# Mutating a minibinder against a bacterial CRM domain protein

The target is a bacterial protein containing a CRM domain. Its binding site combines helices, loops and a strand residue, and places acidic side chains beside a hydrophobic patch.

Target sequence: MPTTLTNAEKRDLKAQAQRLEPVVKLGHGGMSDAFIHSLDEALNQHGLVKMKFADFKEEKKTLAPQIAERTGSAIVMQVGNVAVFYRPKPEE

Starting minibinder, 65 residues: MPLTREERNELFFRLIIARYGGRAKRGERKAFERILRRIIEAFADLPDAEAMAGIRASVEALLAQ

Backbone model:
């Protein structure tokens, strides 16, 4: 189920995202099941997650939307070689 | 006989070039092909249908810029 953010929600999440540390990275394995699972778990735990492009840096602008699509998350911000995604945490 | 990863990647490359190669700007064909090979590699660990879907969406986004 896709996550859609209003401009106001996105602005608020960007402010929160500034203090995050990257907790997931896209490495040589690319868009592997392991990468998607790690990001999925982090989104379940935190809702707002920063990741780092450790590889595929030239491709980051084309890959970030694909990452969002595959995790049902929204892109909150993308600066340098990091991107921040948001997905509402499950109830519980 | 299942394709090797390298053979599958080359097949995907040829299919994308056949469908989208004419939309690459003149003089930028080599850069497009280099980026395409990286996109294909980024999806290499996924099943064929999922990989191709991701590759096509990424190429469409690239060409829309």
């Amino acid at each position: 189920m896709p996550t859609t953010l209003t401009n106001a929600e996105k602005r608020d999440l960007k402010a929160q995202a500034q203090r995050l540390e990257p907790v997931v990275k896209l490495g040589h394995g690319g868009m592997s099941d392991a990468f998607i699972h790690s990001l999925d778990e982090a989104l379940n735990q935190h809702g707002l997650v920063k990741m780092k492009f450790a590889d595929f840096k030239e491709e980051k602008k084309t890959l970030a939307p694909q990452i969002a699509e595959r995790t049902g998350s929204a892109i909150v911000m993308q600066v340098g070689n990091v991107a921040v995604f948001y997905r509402p945490k499950p109830e519980e | 006989m299942p394709l090797t990863r390298e053979e599958r990647n080359e097949l995907f490359f040829r299919l994308i070039i056949a469908r989208y190669g004419g939309r690459a700007k003149r003089g930028e064909r080599k850069a497009f092909e280099r980026i395409l090979r990286r996109i294909i590699e980024a999806f290499a660990d996924l099943p064929d249908a999922e990989a191709m879907a991701g590759i096509r969406a990424s190429v469409e986004a690239l060409l829309a810029q």

At the outset, helix 2 of the binder supplies most of the interface. Its R34 and R38 pair with target acids, while its A42 and F43 cover the patch around target M31, F56 and L63. Each step mutates the best design so far, called the template, and is judged against it. All structures and outcomes here are predictions, and none comes from measurement.

## Step 1: F43W

F43W, in binder helix 2, is predicted to be strongly deleterious. The phenylalanine rests against target M31, L63, Q66 and R70, whereas the tryptophan variant cannot be placed reliably on the target. The larger ring system probably does not fit this space.

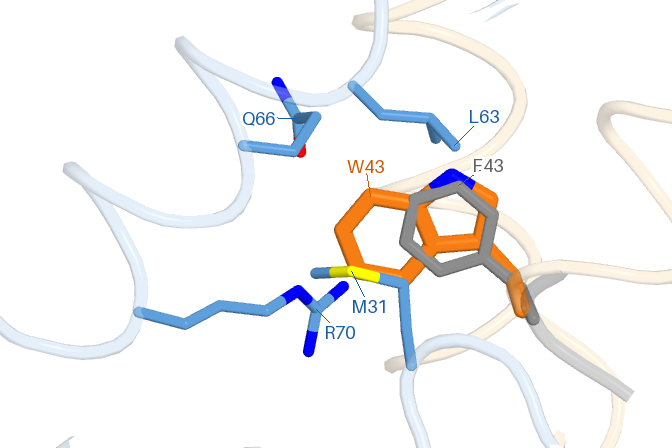
F43W overlaid on the template's pose, with the old side chain in gray, the new one in orange, and target M31, L63, Q66 and R70 in blue. Dashes in these pictures mark polar contacts in a single prediction; only those that persist from model to model count as bonds in the text.

## Step 2: F43M

At the same position, F43M is predicted to be neutral. Methionine keeps target M31 and Q66 but gives up L63 and R70. Meanwhile, binder I39 meets target T62 and binder L46 reaches target R70, which may offset the loss. The template keeps F43.

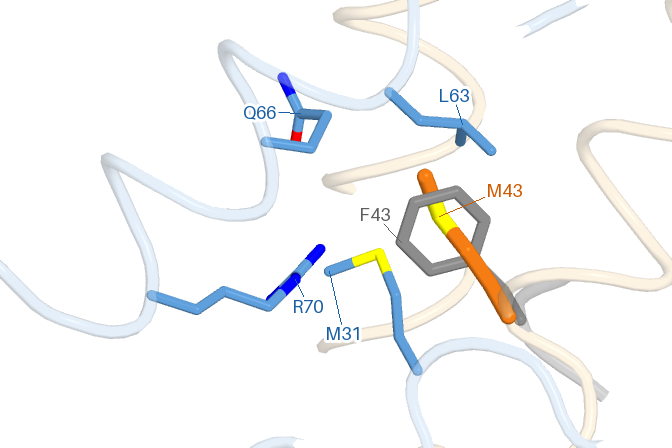
F43M with target M31, L63, Q66 and R70.

## Step 3: R38N

The prediction for R38N, in helix 2, is deleterious. Arginine forms salt bridges with target D55 and E59 and lies against F56 and E59. With asparagine, no dependable binding mode emerges, plausibly because a short, uncharged side chain cannot replace those interactions.

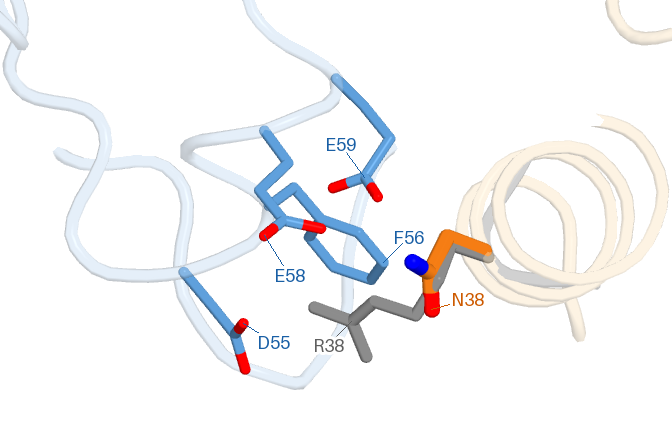
R38N superimposed on the template's pose, with target D55, F56, E58 and E59.

## Step 4: A31R

A31R, also in helix 2, is predicted to be beneficial. Alanine makes no consistent contact, but arginine forms a salt bridge with target E58, and binder I35 now packs against that glutamate too. A long, positive side chain appears to suit this acidic part of the site. The variant becomes the template.

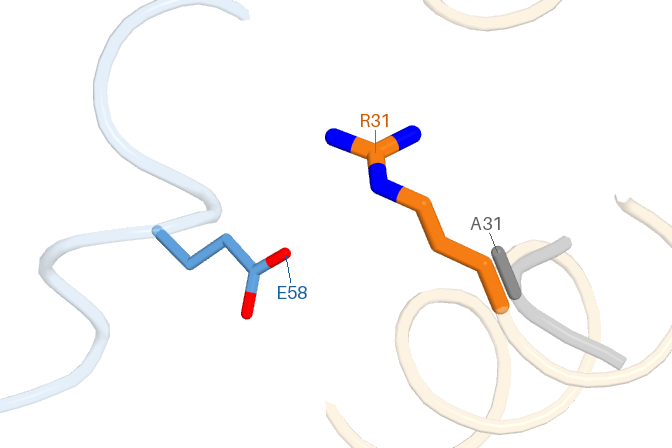
A31R with target E58.

## Step 5: Y20F

In helix 1, Y20F has a neutral predicted effect. Neither ring engages the target steadily, so removing the hydroxyl has no evident consequence for the interface. Y20 stays.

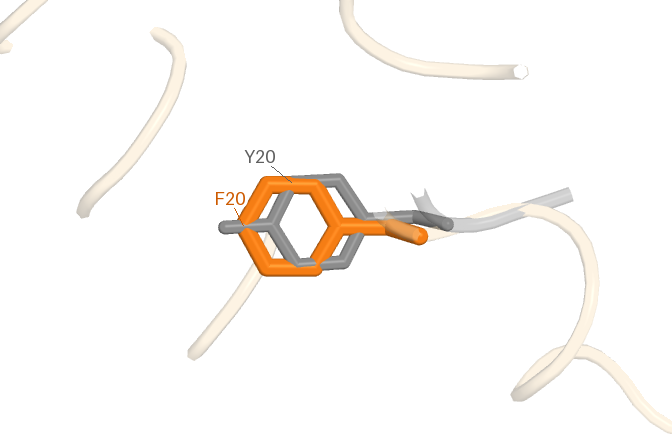
Y20F, with no target residue near enough to draw.

## Step 6: A61T

A61T, in helix 3, is predicted to be strongly beneficial. Where alanine has no lasting contact, threonine packs against target T62, and binder I39 gains contact with the same residue. The branched side chain may fill a gap and help seat helices 2 and 3 against the target helix. A61T joins A31R in the template.

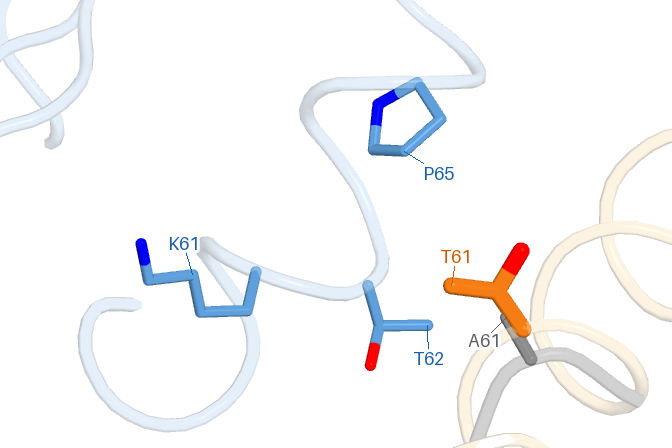
A61T with target K61, T62 and P65.

## Step 7: I39Y

A strongly deleterious effect is predicted for I39Y, in helix 2. Isoleucine touches target T62; tyrosine keeps that contact, hydrogen-bonds to T62 and reaches target E59. Binder S58 and the backbone of binder G54 also gain hydrogen bonds to target Q66, while binder I35 loses target E58. The ring may shift the helices out of a better fit, so added contacts need not mean a better design.

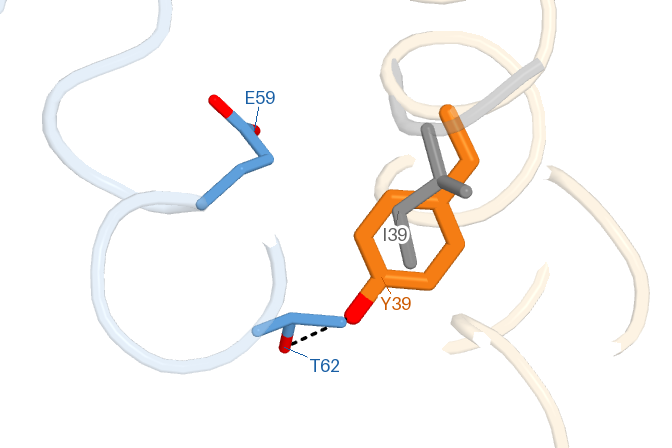
I39Y with target E59 and T62.

## Step 8: T4S

T4S, in the loop near the binder's N terminus, is predicted to be neutral. Both residues are small and polar, and neither has a steady partner on the target. The template is unchanged.

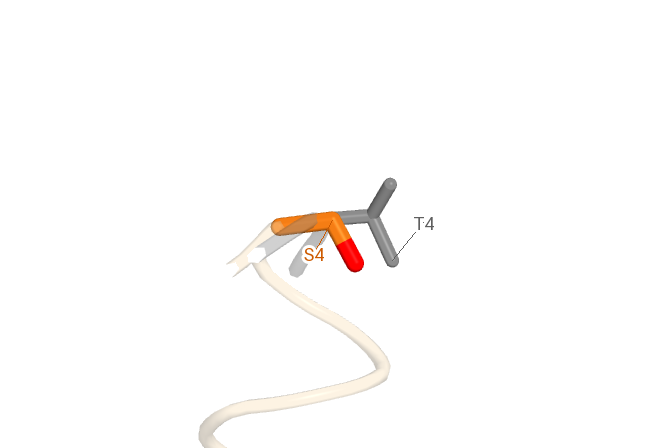
T4S, with no target residue within drawing range.

## Step 9: R38K

R38K, in helix 2, is predicted to be severely deleterious. Lysine preserves the charge that faces target D55 and E59, yet the complex is no longer modelled with confidence. Charge alone seems insufficient: arginine's longer reach and flat guanidinium group may be needed to span these acids while lying against target F56.

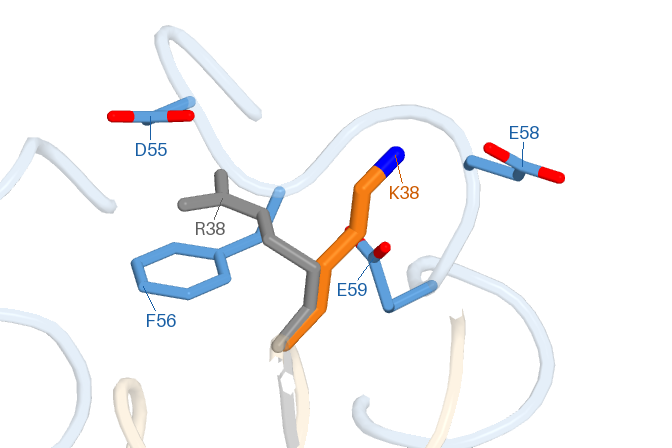
R38K placed on the template's pose, with target D55, F56, E58 and E59.

## Step 10: E41M

For E41M, in helix 2, the prediction is neutral. Glutamate leans on target F56, and methionine only grazes it despite being more hydrophobic. This contact probably contributes little, and E41 is retained.

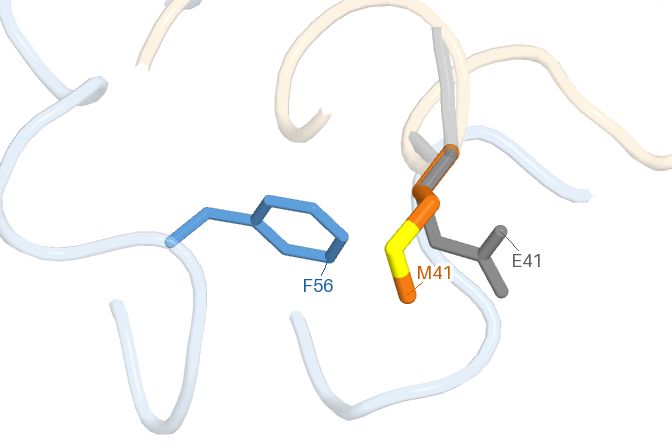
E41M with target F56.

## Step 11: S58D

In helix 3, S58D is predicted to be strongly deleterious. Serine sits in light contact with target T62, L63 and Q66, and the aspartate variant finds no convincing placement. A likely cause is the cost of partly burying a larger, charged group against the target helix.

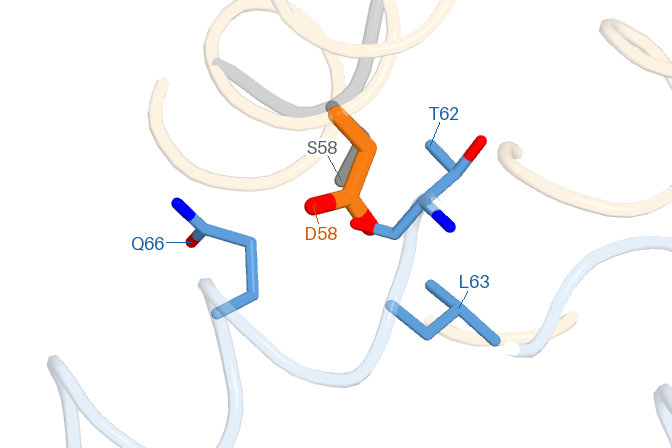
S58D overlaid on the template's pose, with target T62, L63 and Q66.

## Step 12: I39H

I39H, in helix 2, comes out as strongly deleterious in the prediction. Histidine adds target E59 to isoleucine's contact with T62. As with tyrosine, binder G54 and S58 hydrogen-bond to target Q66, and binder I35 parts from target E58. The repeated pattern suggests that an aromatic ring here forces a less favorable arrangement, and I39 stays.

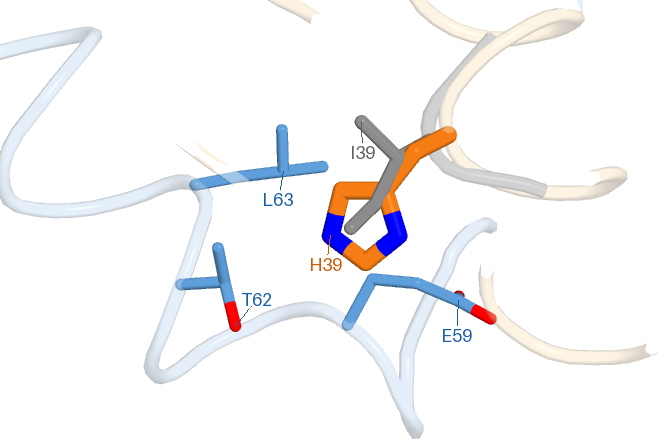
I39H with target E59, T62 and L63.

## Step 13: D45E

D45E, in the loop after helix 2, is predicted to be beneficial. Aspartate only brushes target G29 and S32, while glutamate packs against these loop residues. Since the charge is unchanged, the gain probably comes from the reach of the extra methylene group. The mutation is carried forward.

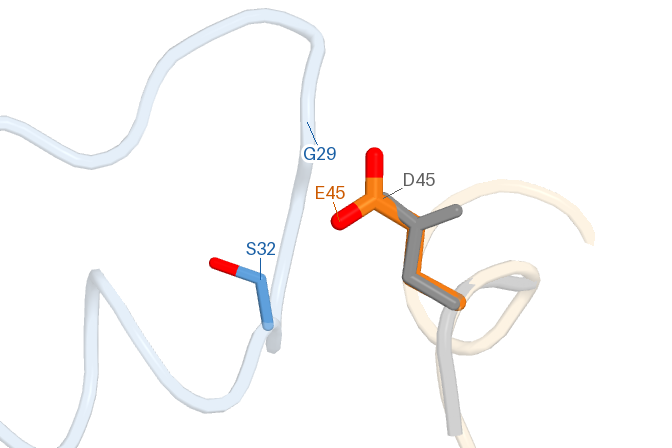
D45E with target G29 and S32.

## Step 14: A42F

A beneficial effect is predicted for A42F, near the end of helix 2. Alanine contacts target F56 and L63 and makes a backbone-to-backbone hydrogen bond with target M31. Phenylalanine preserves all this and extends the packing to target L26, G30, M31 and I67. Binder F43 loses target L63, but fuller occupation of the hydrophobic patch seems to outweigh that. A42F enters the template.

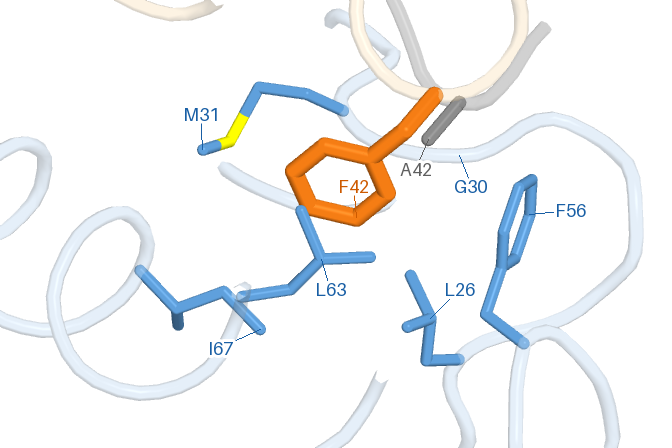
A42F with target L26, G30, M31, F56, L63 and I67.

## Step 15: L11R

L11R, in helix 1, is predicted to be neutral. Neither leucine nor arginine holds a contact with the target, which may be why such a large chemical change is tolerated. The template keeps L11.

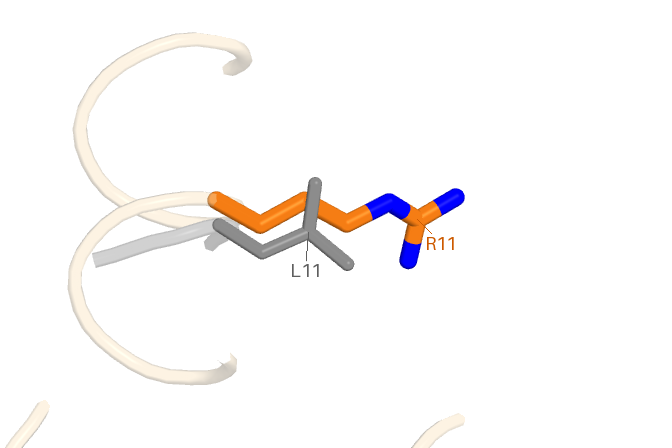
L11R, with no target residue close enough to show.

## Step 16: R38Y

The helix 2 mutation R38Y is predicted to be strongly deleterious. Arginine's interactions with target D55, F56 and E59 give way to an uncertain binding mode. Tyrosine could in principle pack against F56, but it cannot form salt bridges. Together with asparagine and lysine, it points to a specific need for arginine.

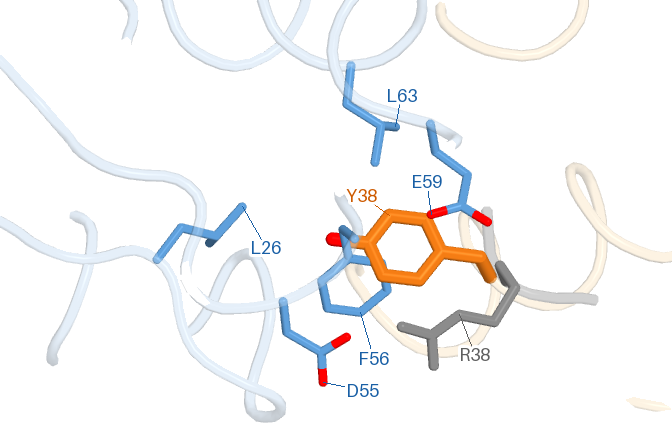
R38Y superimposed on the template's pose, with target L26, D55, F56, E59 and L63.

## Step 17: L62K

For L62K, in helix 3, the predicted effect is severely deleterious. Binder L62 only skims target T62 in the template, yet the lysine variant has no reliable bound arrangement. So faint a contact does not explain the result. Lysine might disturb the binder's own packing or be repelled by nearby target K61.

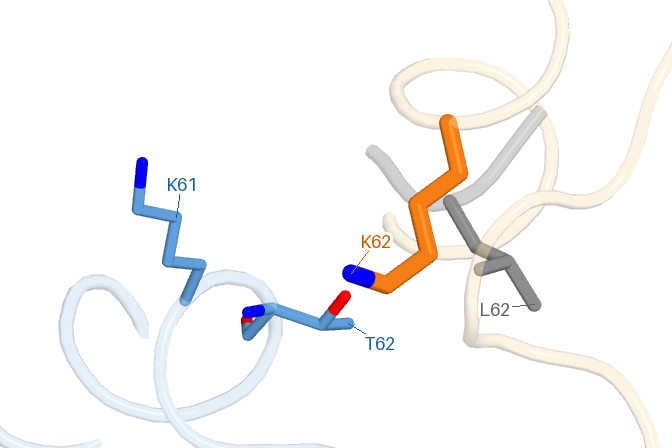
L62K placed on the template's pose, with target K61 and T62.

## The final design

The best design in the series carries A31R/A42F/D45E/A61T. It is predicted to be far better than the start, and its interface is modelled with confidence.

Final sequence: MPLTREERNELFFRLIIARYGGRAKRGERKRFERILRRIIEFFAELPDAEAMAGIRASVETLLAQ

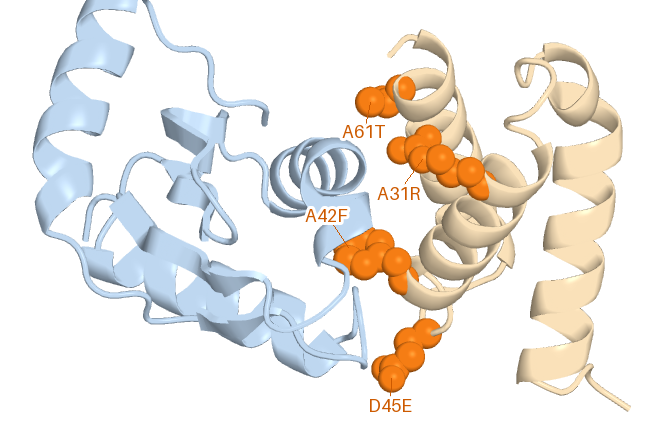
The whole final complex, with the target in pale blue, the binder in pale orange and side chains that differ from the start as orange spheres.

## What this target wants from a binder

The predictions favor a helix that presents arginines to the target's acids and hydrophobic side chains to the neighboring patch. Binder R38 bridges target D55 and E59, and binder R34 pairs with target E58, against which binder I35 also packs. Arginine is favored at binder position 31 too, although its salt bridge does not persist in the final model.

On the hydrophobic side, phenylalanine is favored at binder position 42, where it lies among target L26, M31, F56, L63 and I67 and keeps a backbone hydrogen bond to M31. Binder position 43 accepts phenylalanine or methionine. Around this core, the models prefer glutamate at binder position 45, reaching target S32, and threonine at binder position 61, against target T62.

The binder mutations tried at positions 4, 11, 20 and 41 make little predicted difference. Those to avoid are asparagine, lysine or tyrosine in place of R38, tyrosine or histidine at 39, tryptophan at 43, and the charges introduced into helix 3 by aspartate at 58 or lysine at 62.